# Designing a minibinder for a DUF2487 protein

The target is a DUF2487 domain-containing protein from Bacilli.

Target sequence: MNWTAKDLDTYLQQTEYIDTLLVPLVKVETDLDKMKNGASSTDFLMNLTMFIETQFKGRMVLVPPFSYTPSVDLAQMGRTWSEDLSRMPFKHIFFLTTDPAWTSTELAGEVIWLPAIPLESMDAKLRQSILEDQLRQLVPKFSAAWAGQ

Starting binder: MSKEEQFLEVLKQRRKLWDRVVYGIDSDDDDASLEGFDIFANLARRPPRPFNAAQRAEHDALTQRKMDLLNQ

Structure prediction before any mutation:
Amino acid sequence: MNWTAKDLDTYLQQTEYIDTLLVPLVKVETDLDKMKNGASSTDFLMNLTMFIETQFKGRMVLVPPFSYTPSVDLAQMGRTWSEDLSRMPFKHIFFLTTDPAWTSTELAGEVIWLPAIPLESMDAKLRQSILEDQLRQLVPKFSAAWAGQ
Amino acid sequence: MSKEEQFLEVLKQRRKLWDRVVYGIDSDDDDASLEGFDIFANLARRPPRPFNAAQRAEHDALTQRKMDLLNQ
Repeated sequence: MNWTAKDLDTYLQQTEYIDTLLVPLVKVETDLDKMKNGASSTDFLMNLTMFIETQFKGRMVLVPPFSYTPSVDLAQMGRTWSEDLSRMPFKHIFFLTTDPAWTSTELAGEVIWLPAIPLESMDAKLRQSILEDQLRQLVPKFSAAWAGQ
Repeated sequence: MSKEEQFLEVLKQRRKLWDRVVYGIDSDDDDASLEGFDIFANLARRPPRPFNAAQRAEHDALTQRKMDLLNQ
């Protein structure tokens, strides 16, 4: 499910089955020397999370990316986001990020850190192969969470 | 082989190892894709299985080769 009024109409009828939230965490670099690499990392993460959503439409909701700039206090922001998301009826929350700072920051869900791959420089066949390679490694994490139900 | 061809070969070997061990799928199709693979049906048939030590080492070596090719 995508975060649209149409898809959410379907979700609200199936809350027992659509129980997983997918949350991209996007760092918006403000240093000119880092902007290009930061944008490439965001492109990878957004392509991956959209690809994951297409494979799991019947169980996941993909929210718009949670974006932040470098000077934000991640511990404070993570607490606020975790409190707000915990009010939602999702049994499972996965945070996906290319920013390793989240691996040492508490969130109310599983944090999946992935090194970014510059997909924008690659043809469609290579991009698809990379996205499939990444998703194959994530499925056991989703399966383990879902089996704990 | 070009760098792209080497990279695609590494991804193919990672896919074949993962699909055989973790998903229990043994396909000789070099062009296999997740678009034709029903992940939910496969998980219902057989839960994902962990690598043994030798399979972990093989997968880690393929992962390292993938990263080396990306960083060239």

All structures and binding effects described here are computed, not measured.

## Along the target's 125–140 stretch

Problem: Binder K66, in helix 3, forms a salt bridge with target D133. What does K66→Y do?

Solution: A weaker binder is expected, so the starting design remains the incumbent, the best so far. The variant cannot be placed reliably, but losing the charge pair is a plausible cause.

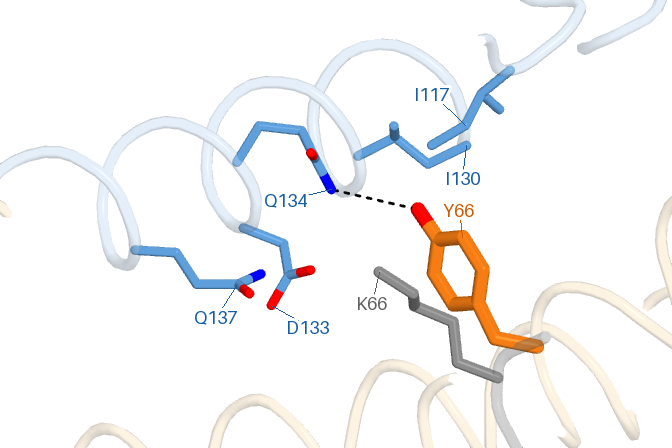
K66→Y near target D133 and Q137, with the old side chain gray, the new one orange and target residues blue. These views use one predicted model apiece and draw its polar contacts as dashes; the text goes by what most predictions agree on, which may be fewer bonds.

Problem: In binder helix 1, F7 rests against target L126 and I130. How does F7→L fare?

Solution: This variant is expected to be a far stronger binder and becomes the incumbent. L7 keeps only L126, binder L8 gains target K125, and binder E4 no longer lies near target D123. The smaller side chain may let the helix settle with less charge repulsion.

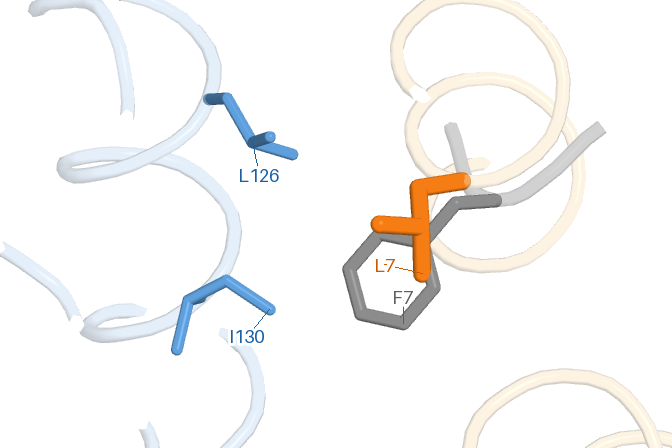
F7→L beside target L126 and I130.

Problem: Binder R15 and W18 (helix 1) touch target R136, W18 also meets Q137 and P140, and L70 (helix 3) meets target I117. What follows from R15→W, W18→L and L70→N?

Solution: The expectation is a far weaker binder. Without a trustworthy pose, contacts cannot explain why.

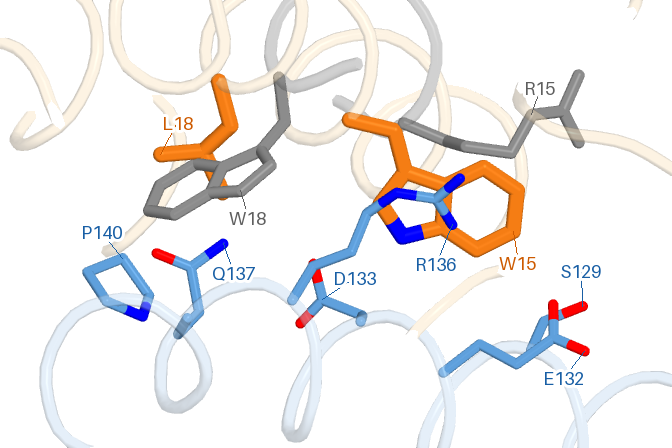
W18→L and R15→W near target R136, Q137 and P140.

Problem: Binder V22 (helix 1) grazes target P140, loop residue E35 grazes target Q128 and E132, and L70 contacts target I117. What about V22→L, E35→P and L70→F?

Solution: Together they are expected to give a far weaker binder. F70 adds target M122, but L22 and P35 make no lasting contact. The binder shifts, and its W18 loses target P140 and a hydrogen bond to the R136 backbone, which may contribute.

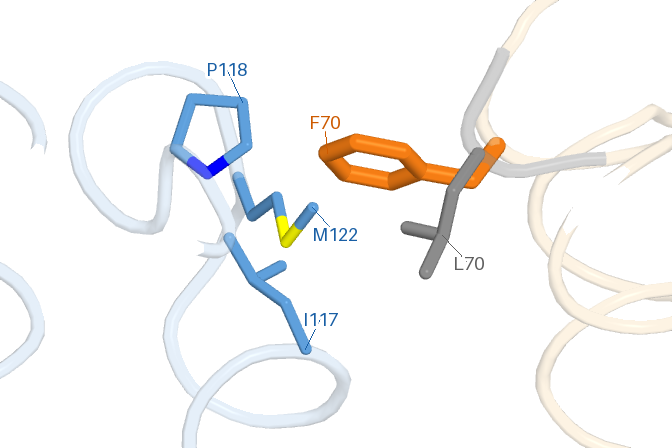
L70→F beside target I117, P118 and M122.

Problem: In binder helix 1, L8 touches target K125 and L126, and R14 pairs with target D133; A44, in helix 2, has no regular partner. How do L8→S, R14→F and A44→P perform?

Solution: A much weaker binder is predicted. The L8 packing and R14 salt bridge vanish. Proline may also distort helix 2, where binder I39 and F40 lose contacts.

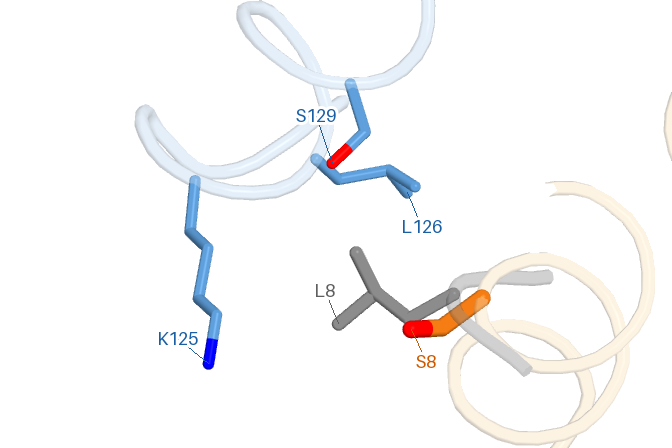
L8→S near target K125, L126 and S129.

Problem: Binder D19 (helix 1) forms a salt bridge with target R136, while E35 skims target Q128 and E132. What do D19→W and E35→H do?

Solution: The variant is expected to be a weaker binder. Both new residues only brush the target, and binder Y23 lets go of R136. A looser hold on that arginine is the likely cost.

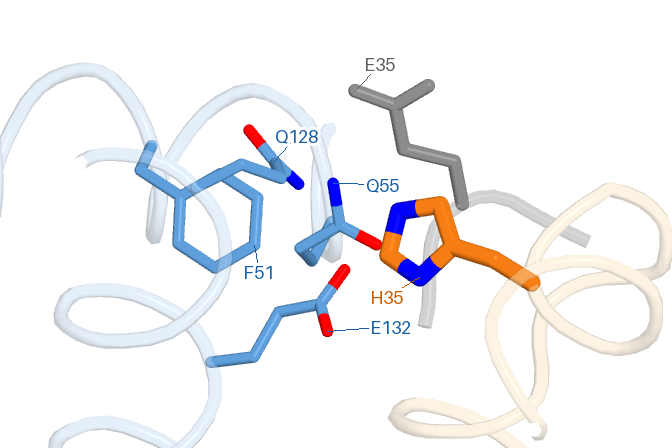
E35→H near target Q128 and E132.

## The binder's loops and neighboring helices

Problem: Binder R14 pairs with target D133. In a binder loop, A32 grazes target E132, and L34 contacts target F51, E132, L135 and R136. What comes of R14→M, A32→D and L34→S?

Solution: Predicted binding is about the same, and the incumbent stays. M14 and S34 hardly reach the target, and D32 has no stable contact. The contacts do not explain this tolerance.

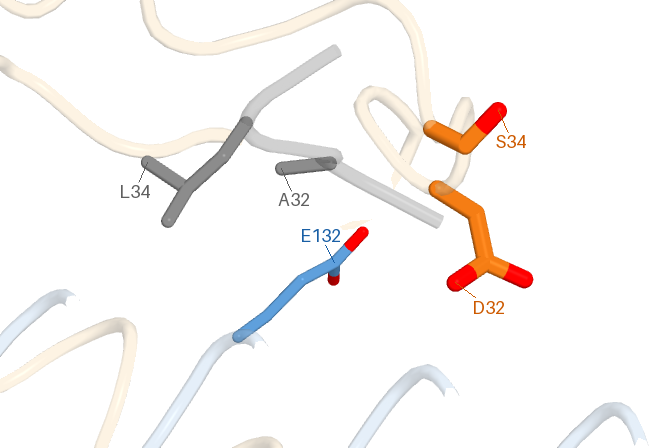
L34→S and A32→D near target E132, with the old binder overlaid on the new pose.

Problem: Binder L7 touches target L126, and loop residue P48 lies against target P140 and S143. How do L7→Y and P48→H compare?

Solution: They are expected to make a weaker binder. Y7 reaches target I130, H48 keeps only P140, and the binder moves. Its E4 again approaches target D123, as with F7, suggesting that a ring at position 7 encourages this repulsion.

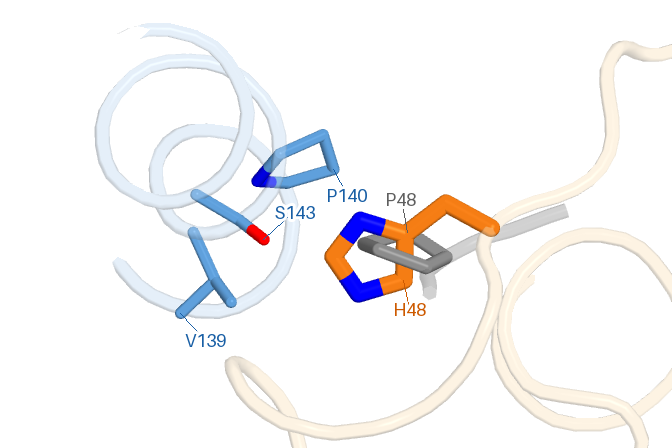
P48→H beside target V139, P140 and S143.

Problem: Binder L70 leans on target I117. Does L70→V matter?

Solution: Expected binding hardly changes, so L70 stays. V70 touches target I117 and P118, and either aliphatic side chain seems adequate.

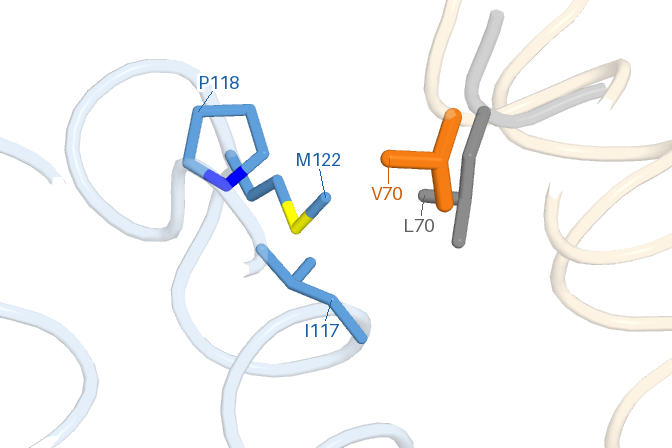
L70→V near target I117, P118 and M122.

Problem: Binder L34 contacts target F51, E132, L135 and R136, and I39 (helix 2) contacts target F56 and V139. What results from L34→F and I39→T?

Solution: A stronger binder is expected, and both mutations enter the incumbent. F34 touches only E132, and T39 has no consistent partner. However, binder F40 gains target F51, Q55 and E132, which may outweigh those losses.

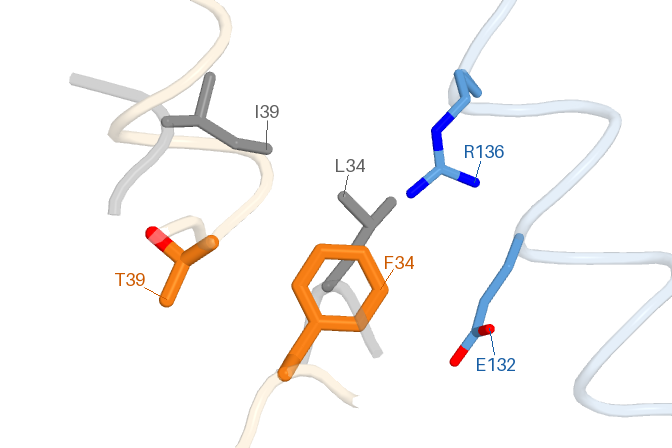
L34→F and I39→T near target E132 and R136, with the old binder overlaid on the new pose.

## Around target F56, D133 and R136

Problem: Binder F40, in helix 2, now nestles among target F51, Q55, F56, E132, L135, R136 and V139. What does F40→L do?

Solution: It is expected to yield a weaker binder. L40 reaches only Q55 and L135, probably because leucine cannot cover this largely nonpolar patch as a ring does.

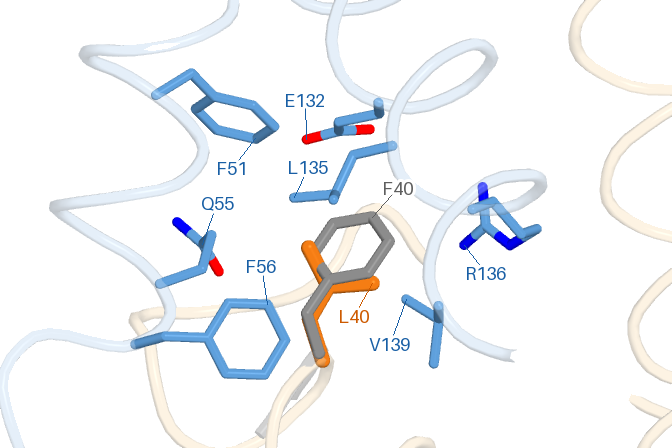
F40→L among target F51, Q55, F56 and L135.

Problem: Binder A44 now touches target F56 and W146, and its backbone hydrogen-bonds to target S143. How does A44→E fare?

Solution: The prediction is a far weaker binder. E44 makes no sustained contact, and binder F40 loses target F51 and Q55. A larger, charged side chain likely fits poorly against these aromatics.

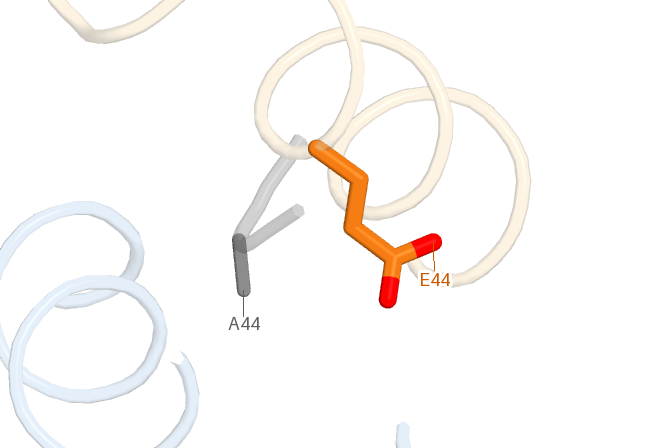
A44→E, with the old binder overlaid on the new pose and no target residue near enough to draw.

Problem: Binder R14 pairs with target D133, W18 covers target R136, Q137 and P140, and F40 fills the patch around target F56. What about R14→K, W18→T and F40→D?

Solution: This combination is expected to be a weaker binder. In a shifted pose, K14 keeps the salt bridge, T18 touches R136, and D40 merely grazes F56. Replacing the ring with a charge is a likely cause, though not isolated here.

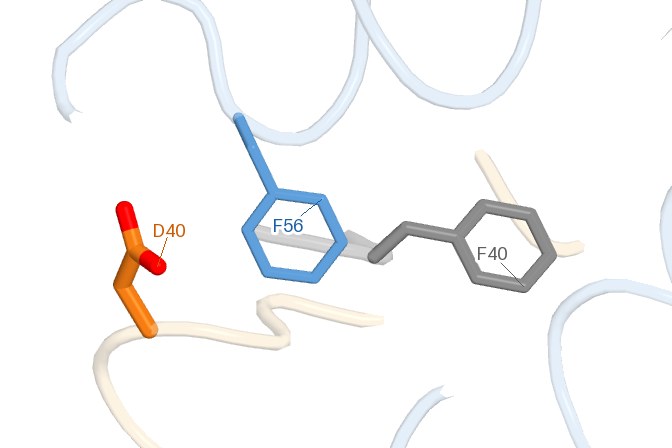
F40→D near target F56, with the old binder overlaid on the new pose.

Problem: Binder F34 touches target E132, and K66 pairs with target D133. What follows from F34→S and K66→D?

Solution: A far weaker binder is expected, with no dependable pose. S34 appears in an earlier neutral variant, so suspicion falls on repulsion between D66 and D133.

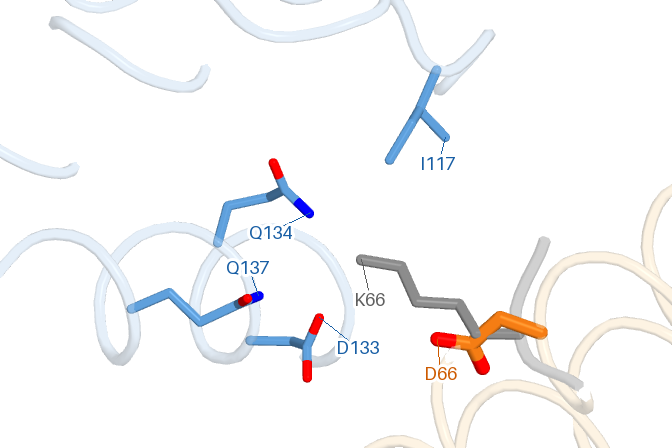
K66→D near target D133 and Q137, with the variant overlaid on the earlier design's pose.

Problem: Binder R15 lies against target R136, and F40 occupies the patch around target F56. How do R15→W and F40→S perform?

Solution: The pair is expected to produce a much weaker binder. W15 still touches R136, but S40 disengages, and binder A41 and A44 lose F56. Lost helix 2 packing probably matters most.

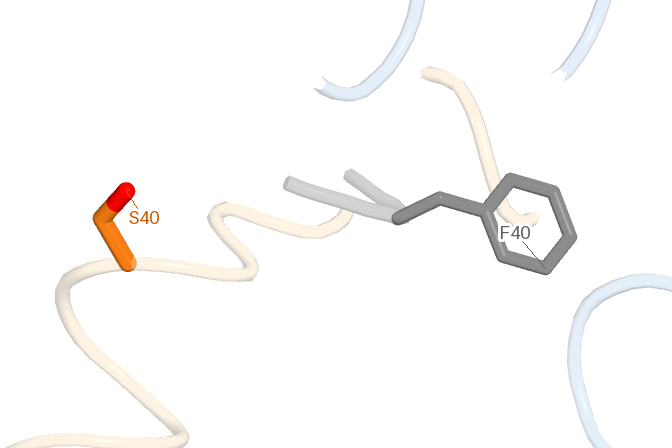
F40→S, with the old binder overlaid on the new pose and no target residue near enough to draw.

Problem: Binder W18 covers target R136, Q137 and P140, F34 touches target E132, and T39 lacks a regular partner. What do W18→T, F34→L and T39→W do?

Solution: The result is expected to be a stronger binder and becomes the incumbent. T18 keeps only R136, while L34 regains target F51, R136 and a backbone hydrogen bond to E132. W39 hydrogen-bonds to target Q55 and lies against Q55, F56, L135 and V139. Binder F40 withdraws from F51, Q55 and E132, and binder Y23 returns to R136. Tryptophan's broad ring and polar NH plausibly suit this patch, though no mutation can be credited alone.

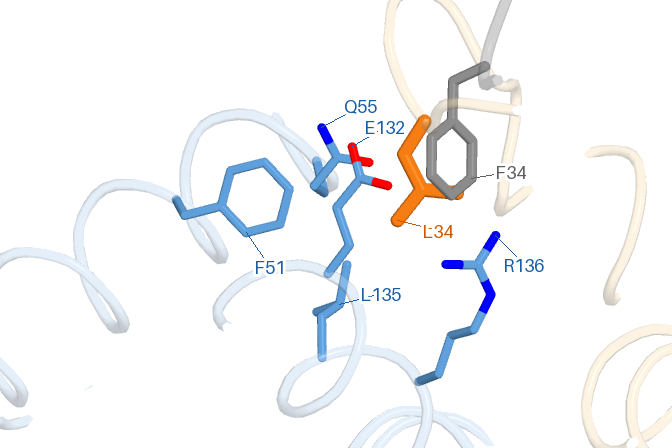
F34→L among target F51, E132 and R136.

Problem: In binder helix 1, E4 touches target L126, R14 pairs with target D133, and Y23 contacts target R136, V139 and P140, hydrogen-bonding to the R136 backbone. What comes of E4→Q, R14→K and Y23→F?

Solution: Neither a stronger nor a weaker binder is expected, and the incumbent stands. Q4 keeps L126, K14 keeps the salt bridge, and F23 keeps the packing without the hydrogen bond, suggesting that the hydroxyl is dispensable.

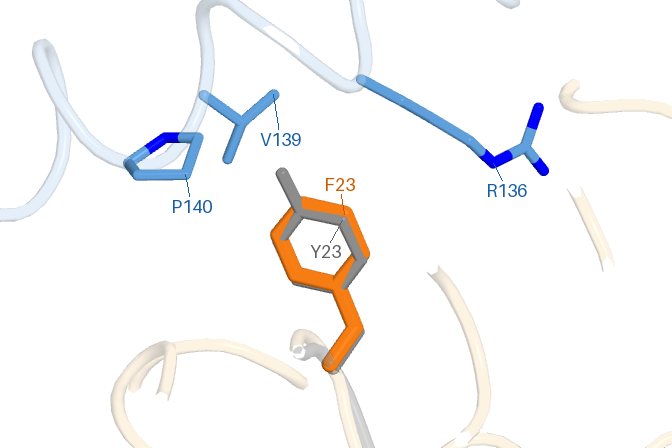
Y23→F beside target R136, V139 and P140.

## The whole interface

The best design carries F7→L, W18→T and I39→W relative to the start. Its interface is modelled with confidence, and it is expected to be a far stronger binder than the starting design.

Final sequence: MSKEEQLLEVLKQRRKLTDRVVYGIDSDDDDASLEGFDWFANLARRPPRPFNAAQRAEHDALTQRKMDLLNQ

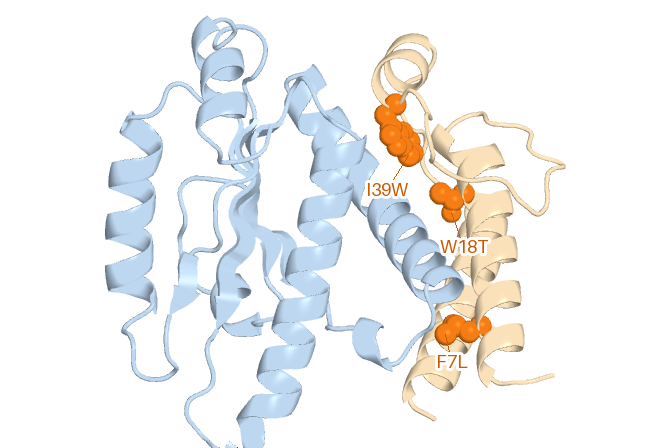
The final complex, with the target pale blue, the binder pale orange and side chains that differ from the start as orange spheres.

The predictions favor aromatic coverage of the target's F56 patch, supplied by binder W39 and F40, and leucine rather than a ring at binder position 7, beside target L126. Binder L8, L11, L34, L43 and P48 add nonpolar packing. Complementary charges also appear favored: binder K66 and either R14 or K14 facing target D133, and binder D19 facing target R136. Binder position 23 accepts tyrosine or phenylalanine, and position 70 leucine or valine.

The predictions disfavor a smaller or polar side chain at binder position 40, glutamate at 44, and loss of the positive charge at 66. Prolines at 35 and 44 also warrant caution, though each is tested only alongside other mutations.